Client: The target is a MafI family immunity protein from Pseudomonadota.

Target sequence: MQYLDEKIKEFGGLFKDRLDNDLLQDAIYYVDCNERGLAFETICDQISEYEVPITKEEYDIAISICNELKMDVNDISIKHMSDLITD

Starting nanobody, numbered sequentially along the chain: QWQLVESGGGLVQAGGSLRLSCTASGFTFSSYSMGWYRQTAGNEREWVAAILRDGLTLYADSVKGRFTISRDNAKNTVYLQMNSLKPEDTAVYYCAAVFPLSPGTLEYELYWGQGTPVTVSS

Co-folded model of the target and the binder:
Amino acid sequence: MQYLDEKIKEFGGLFKDRLDNDLLQDAIYYVDCNERGLAFETICDQISEYEVPITKEEYDIAISICNELKMDVNDISIKHMSDLITD
Amino acid sequence: QWQLVESGGGLVQAGGSLRLSCTASGFTFSSYSMGWYRQTAGNEREWVAAILRDGLTLYADSVKGRFTISRDNAKNTVYLQMNSLKPEDTAVYYCAAVFPLSPGTLEYELYWGQGTPVTVSS
């Protein structure tokens, strides 16, 4: 589980210039409060809500985390992110 | 200078309740997420509960349903209501503020109070 925690923090870090830094810091703190699912959901919800352009590699990382958390890959935010791939 | 001062600890029998307080000074309290941690002798500090600057509350599994964190920004105070106390809750309880290391970074540090001891006897 510590490996997944670091993976989620690194994922959030990819967006430090594209998402609000206070929000990303809160998500990082959620991981340290044993809320890795909430952390990942928060990051993905913000990417989706603000229609942040992402790379295919970033999307693949998100899907990998989603599977490790046993979350539904058809979640609205995750599904919407597939439409935000611009590379 | 920044200070966090905990109070409210003491000796209580199992099944009892205590309310801890942590009063902050020297910084804009409402701008920071706050947490409670606890430590037994010879062990690392363990996260117990957090209340984020937006009011979201989070709890360790071991205390869910028994502990409630709250904050009063007008009094610069965060609270931990501890109900249904168990001997394993015996620890020194610490309040902490979640401080960003610098603007534009995602890293943070915890700024600690002095601690307030809690003993739960069987």

Consultant: Every structure and binding effect we discuss is predicted by computation, and none is measured.

Client: The first mutant is P100I, in the binder's CDR3, where Pro100 rests against the target's Gln25. Is predicted binding tighter or looser than at the start?

Consultant: Looser, so the starting sequence remains our working design. The mutant has no reliable pose from which to read contacts. Proline restricts the backbone and may help hold this loop in shape.

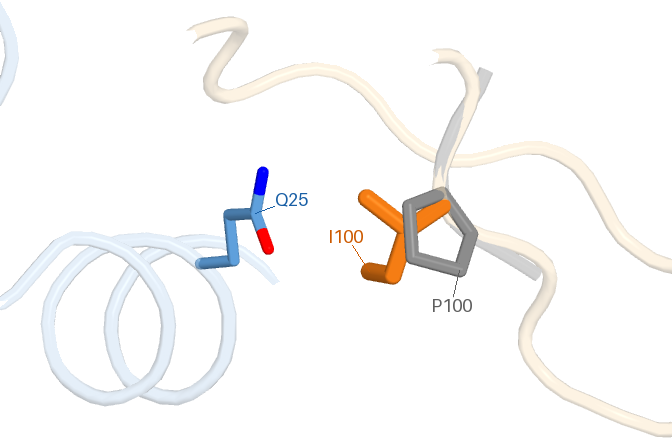
P100I beside the target's Gln25, with the old side chain gray, the new one orange and target residues blue. The close-ups each come from a single predicted structure, whose polar contacts are dashed; the discussion ignores those that don't recur across predictions.

Client: Leu52, in CDR2, lies against the target's Asp26, Tyr29 and Tyr30. In your view, is L52M a gain or a loss for binding?

Consultant: A predicted gain, and L52M enters the working design. Met52 touches the same three residues, so the contacts alone don't explain it. An unbranched, flexible side chain may simply fit this stretch of helix better.

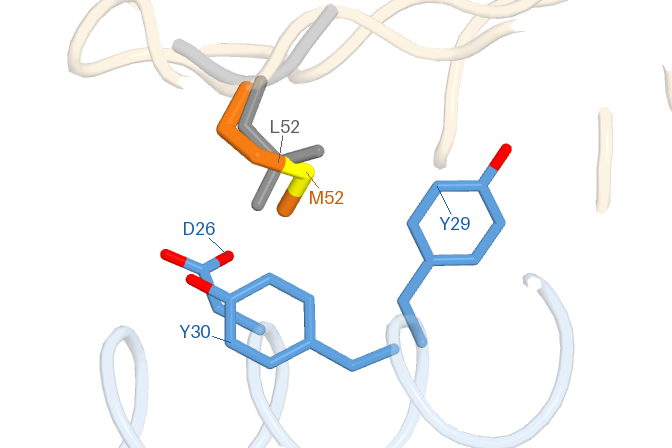
L52M with the target's Asp26, Tyr29 and Tyr30.

Client: Nearby in CDR2, Ala50 touches the target's Tyr29. Is the A50M mutant a worse binder than the working design?

Consultant: Yes, it is predicted to bind far worse, and Ala50 stays. No dependable pose emerges. I suspect the space beside the tyrosine ring takes a methyl group but not a long side chain.

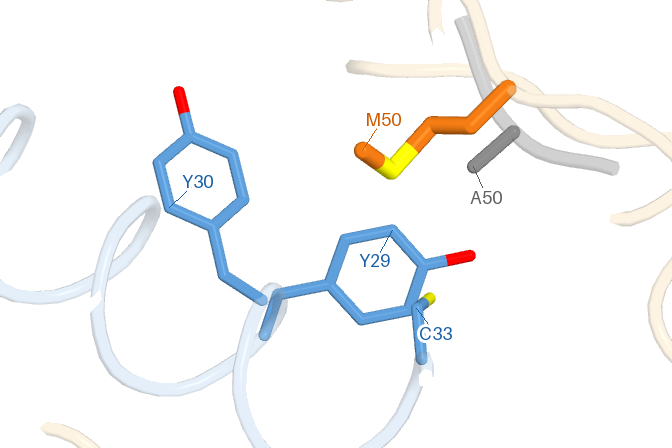
A50M with the target's Tyr29, Tyr30 and Cys33.

Client: Ser33, in CDR1, only grazes the target's Asp26. Tighter or looser binding after S33P?

Consultant: Neither, really, in the predictions, so the working design keeps serine. Proline grazes the same aspartate, which suggests that the interface depends little on the serine hydroxyl.

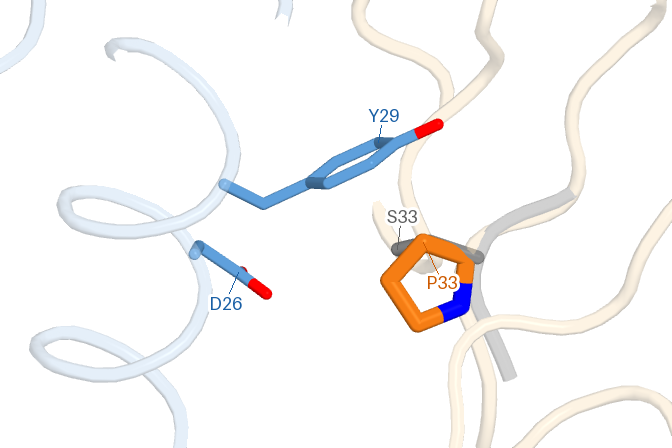
S33P with the target's Asp26 and Tyr29.

Client: Back to the binder's Ala50, against the target's Tyr29. Would you call A50V a gain or a loss?

Consultant: A predicted loss, so it is dropped. Val50 still meets that tyrosine, but the binder's Leu58 loses contact with the target's Cys33. Even modest extra bulk may nudge the surfaces apart, which fits the larger setback with methionine.

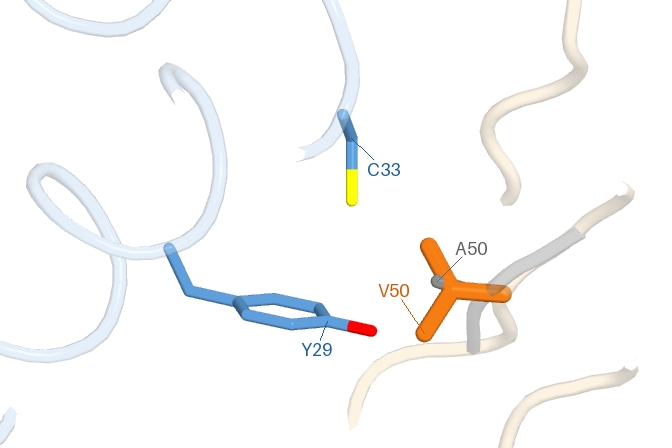
A50V with the target's Tyr29 and Cys33.

Client: F99V and T105S come together in CDR3. Phe99 has no consistent target contact, while the Thr105 backbone hydrogen-bonds to the target's Gln25. Does this mutant bind worse than the working design?

Consultant: No, it is predicted to bind better, and both changes carry forward. Val99 has no consistent contact either, and Ser105 only brushes that glutamine in this model. The contacts don't account for the gain, and neither change can be credited alone.

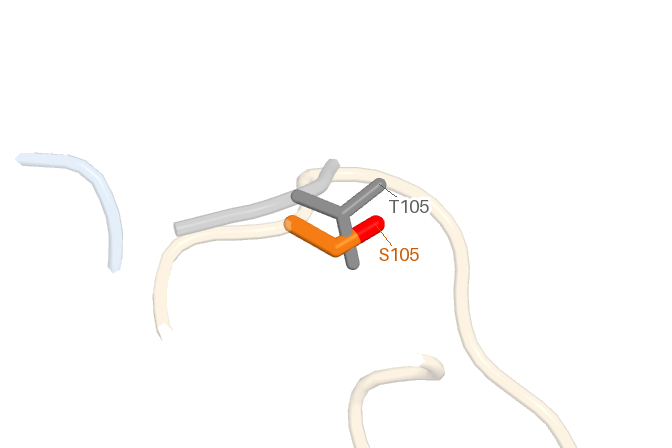
T105S, with no target residue near enough to be drawn.

Client: The binder's Met52 sits on the target's Asp26, Tyr29 and Tyr30, and the backbone of Gly104, in CDR3, hydrogen-bonds to the target's Asn21. Tighter or looser after M52Y with G104N?

Consultant: Far looser, by prediction, and the pair is set aside. There is no trustworthy pose to inspect. A rigid ring at position 52 might crowd the helix, but this mutant cannot separate the two changes.

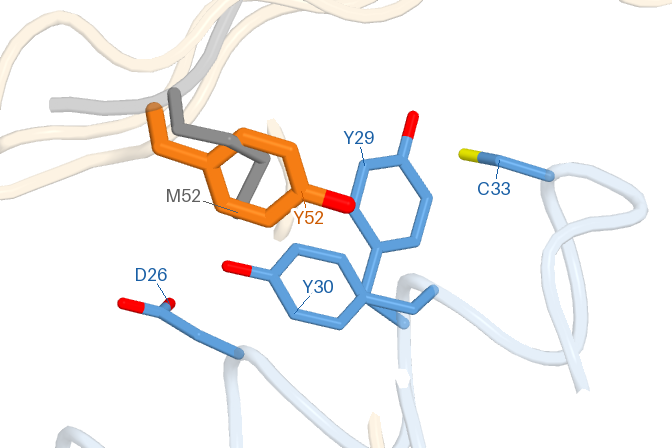
M52Y with the target's Asp26, Tyr29, Tyr30 and Cys33.

Client: Leu58, in CDR2, leans on the target's Tyr30 and Cys33. Is L58Y a gain or a loss, as you see it?

Consultant: A large predicted loss, so Leu58 stays. On the target, the new ring keeps Tyr30 but trades Cys33 for Glu35 and Leu38. The binder's Leu56 also comes off the target's Tyr30. The ring probably disrupts the close fit that the two leucines share.

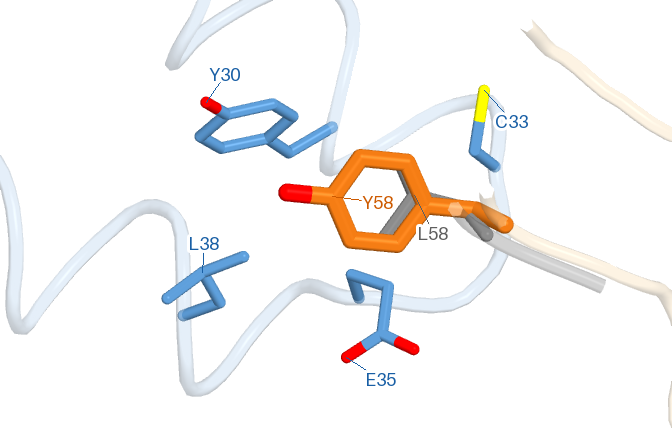
L58Y with the target's Tyr30, Cys33, Glu35 and Leu38.

Client: Arg53, in CDR2, lies against the target's Asp22 and forms salt bridges with it and Asp26. Is the binder worse after R53Y?

Consultant: No, it is expected to bind about the same, and the working design keeps arginine. Tyr53 touches and hydrogen-bonds to the target's Asp26. The binder also gains a salt bridge from Lys64 to the target's Glu35 and a backbone hydrogen bond from Glu107 to the target's Gln25. Together these may offset the lost bridges.

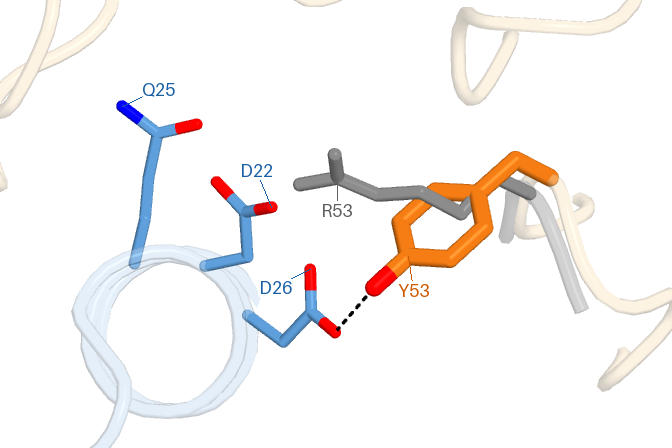
R53Y with the target's Asp22, Gln25 and Asp26.

Client: In CDR3, Val98 contacts the target's Tyr29, and Ser105 skims the target's Gln25. Tighter or looser after V98T with S105Q?

Consultant: Looser, as computed, so neither is kept. Thr98 still meets the tyrosine, while Gln105 finds no lasting partner. A hydroxyl may suit the aromatic ring less than valine's methyl does, though either change could be responsible.

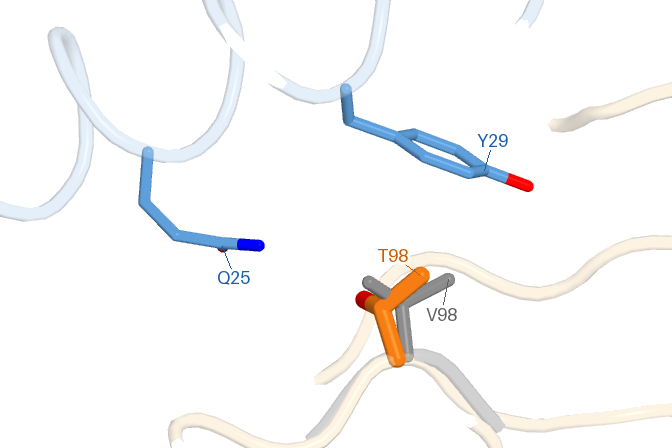
V98T with the target's Gln25 and Tyr29.

Client: Gly35, in CDR1, just reaches the target's Tyr29. Would you judge G35D a gain or a loss?

Consultant: A large loss in predicted binding, and glycine stays. Asp35 hydrogen-bonds to that tyrosine, but the binder's Tyr37 loses its own hydrogen bond to it, and Ala50 loses its contact. The backbone bond from the binder's Gly104 to the target's Asn21 goes too. Glycine probably leaves room that the tyrosine needs.

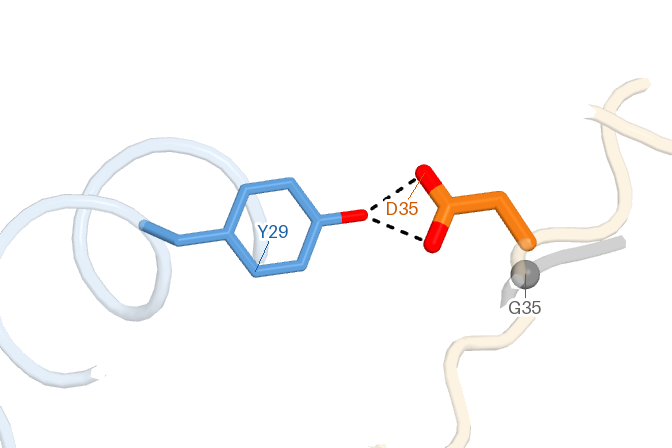
G35D with the target's Tyr29.

Client: Now G104N alone, where the binder's glycine backbone bonds to the target's Asn21. Is this mutant a worse binder than the working design?

Consultant: No, it is predicted to bind better, and G104N is adopted. Asn104 hydrogen-bonds to the target's Asn21 and, through its backbone, to the target's Lys16. The binder's Pro103 adds a backbone bond to the target's Gln25. This network likely anchors the loop, and the result points to M52Y as the trouble in the earlier pair.

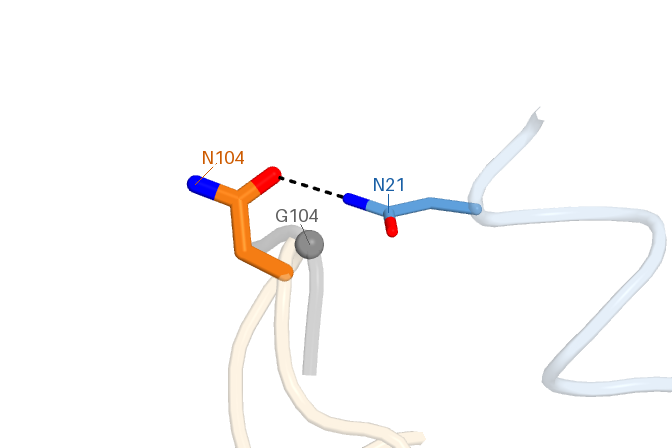
G104N with the target's Asn21.

Client: The binder's Arg53 bridges the target's Asp22 and Asp26 and now hydrogen-bonds to its Gln25. Tyr108, in CDR3, lies against the target's Tyr29 and Asp32, hydrogen-bonding to the latter. Tighter or looser after R53I with Y108E?

Consultant: Far looser in the predictions, so both are rejected. Without a credible pose I can only infer the cause. Removing a positive charge and adding a negative one probably suits this acidic surface poorly, and an aromatic ring is lost as well.

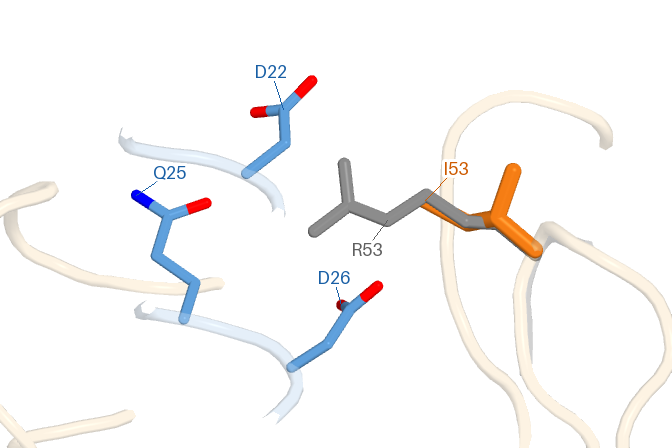
R53I laid onto the earlier design's pose, with the target's Asp22, Gln25 and Asp26.

Client: Leu56, in CDR2, touches the target's Tyr30, and the binder's Val98 touches the target's Tyr29. Is L56M with V98N a gain or a loss, in your view?

Consultant: A computed loss, and the working design stands. Met56 shifts to the target's Leu38, while Asn98 keeps valine's partner. The binder's Ser33 gains contact with the target's Tyr29, and the target's Asn21 bonds to the binder's Pro103 backbone in place of Asn104. Poorer nonpolar cover for the two tyrosines could explain it, but neither change is isolated.

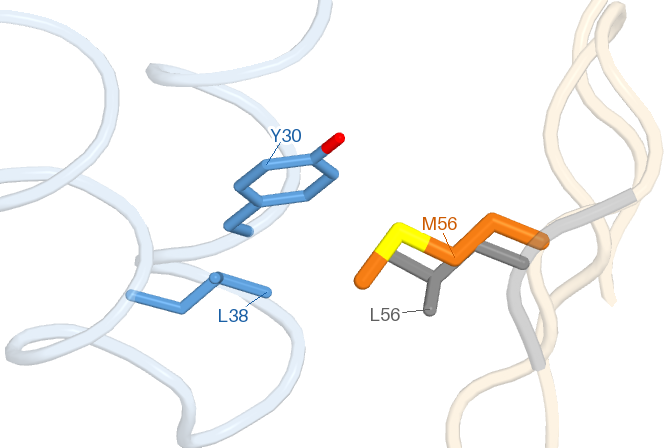
L56M with the target's Tyr30 and Leu38.

Client: M52N and R53T alter neighbors in CDR2. Met52 covers the target's Asp26, Tyr29 and Tyr30, and Arg53 engages the target's Asp22, Gln25 and Asp26. Does this mutant bind worse than the working design?

Consultant: Yes, far worse by prediction, so neither carries forward. Asn52 offers only a hydrogen bond to the target's Tyr30, and Thr53 holds no stable contact. The binder's Leu56 leaves that tyrosine and its Pro103 loses the bond to the target's Gln25, although Leu106 in CDR3 reaches the target's Asn21. Two short polar residues apparently cannot replace the combined packing and charge pairing.

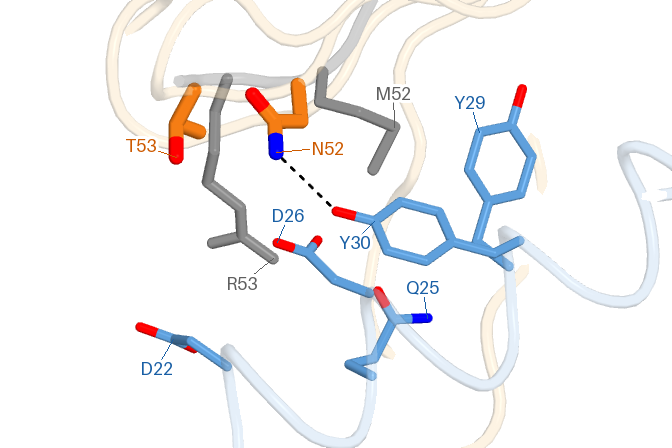
M52N and R53T with the target's Asp22, Gln25, Asp26, Tyr29 and Tyr30.

Client: The binder's Tyr108 rests on the target's Tyr29 and Asp32, with a hydrogen bond to the aspartate. Tighter or looser after Y108K?

Consultant: Looser, as modelled, so tyrosine stays. Lys108 still touches the target's Tyr29 and forms a salt bridge with its Asp32, while the binder's Leu106 picks up the target's Lys16 and Ile28. A salt bridge from a flexible side chain may not repay the loss of a broad, rigid ring.

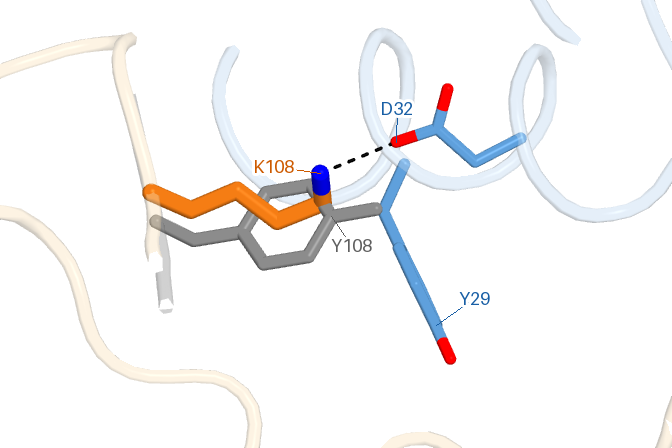
Y108K with the target's Tyr29 and Asp32.

Client: The binder's Gly35 scarcely meets the target's Tyr29, and its Tyr108 contacts both that ring and the target's Asp32. Would you call G35R with Y108F a gain or a loss?

Consultant: A large predicted loss, and both are dropped. Arg35 forms a salt bridge with the aspartate, and Phe108 keeps both contacts without the hydrogen bond. Despite new contacts from the binder's Ser33, Asn104 and Leu106, its Tyr37 and Ala50 let go of the target's Tyr29, and its Met52 leaves the target's Asp26. The resemblance to G35D suggests crowding at position 35, though Y108F may contribute.

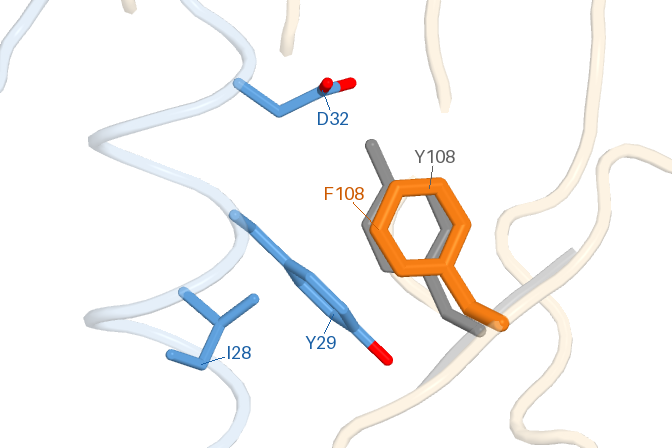
Y108F with the target's Ile28, Tyr29 and Asp32.

Client: Returning to the binder's Pro100, against the target's Gln25: is the P100L mutant worse than the working design?

Consultant: Yes, it is expected to bind far worse, and proline stays. Leu100 still touches the glutamine, and the binder's Leu106 gains the target's Asn21. However, the binder's Pro103 and Ser105 lose backbone bonds to the target's Gln25, and its Asn104 loses the bond to the target's Asn21. As with P100I, proline's likely role is shaping the loop.

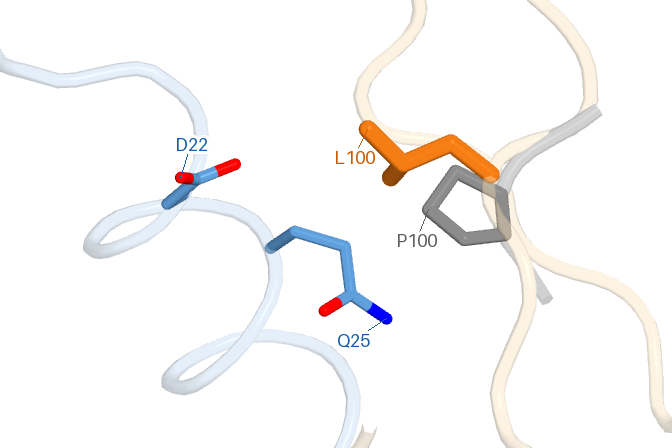
P100L with the target's Asp22 and Gln25.

Client: Leu106, in CDR3, sits against the target's Leu24 and Gln25. Tighter or looser after L106H?

Consultant: Neither, really, as predicted, so leucine remains. His106 reaches the target's Gly13, Lys16, Asn21, Leu24 and Ile28, and the binder's Tyr108 adds the target's Gln25 and Ile28. But the binder's Pro100 and Pro103 release that glutamine, and its Asn104 backbone switches from the target's Lys16 to Asn21. The gains and losses appear to cancel.

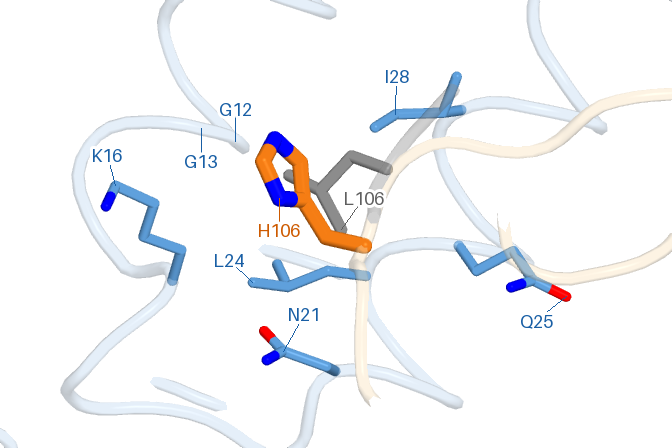
L106H with the target's Gly12, Gly13, Lys16, Asn21, Leu24, Gln25 and Ile28.

Client: Which design comes out best overall?

Consultant: The one carrying L52M, F99V, G104N and T105S. It is predicted to bind far better than the start, and its interface is modelled with confidence.

Its sequence: QWQLVESGGGLVQAGGSLRLSCTASGFTFSSYSMGWYRQTAGNEREWVAAIMRDGLTLYADSVKGRFTISRDNAKNTVYLQMNSLKPEDTAVYYCAAVVPLSPNSLEYELYWGQGTPVTVSS

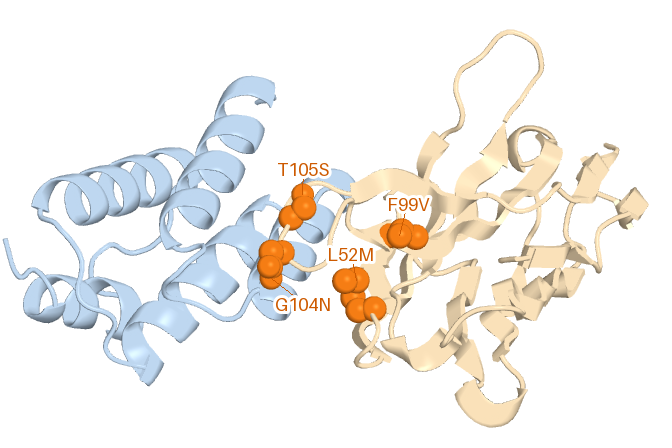
The whole final complex, with the target pale blue, the binder pale orange and side chains that differ from the start as orange spheres.

Client: What does this target want from a binder?

Consultant: The predictions favor a close, largely nonpolar fit around the target's helical Tyr29, Tyr30 and Cys33. The binder supplies it with flexible Met52, small Ala50, and hydrophobic Trp47, Leu56, Leu58 and Val98. Its Gly35 seems to leave room for the target's Tyr29, which hydrogen-bonds to framework Tyr37.

For the target's aspartates, they favor a long positive side chain or a hydrogen-bonding ring, depending on the position. Arginine and tyrosine do about equally well at binder position 53, beside the target's Asp26. At position 108, facing the target's Asp32, tyrosine beats lysine.

In CDR3, they favor Pro100, the Val99 and Ser105 pair, and polar Asn104, in a loop that hydrogen-bonds to the target's Lys16, Asn21 and Gln25. Binder position 106 accepts leucine or histidine.

On the binder, they argue against extra bulk at 50, charged side chains at 35, tyrosine at 58 and probably 52, short polar residues at 52 and 53 together, and leucine or isoleucine at 100. A new hydrogen bond or salt bridge is not enough to improve predicted binding when the fit around the target's Tyr29 is lost.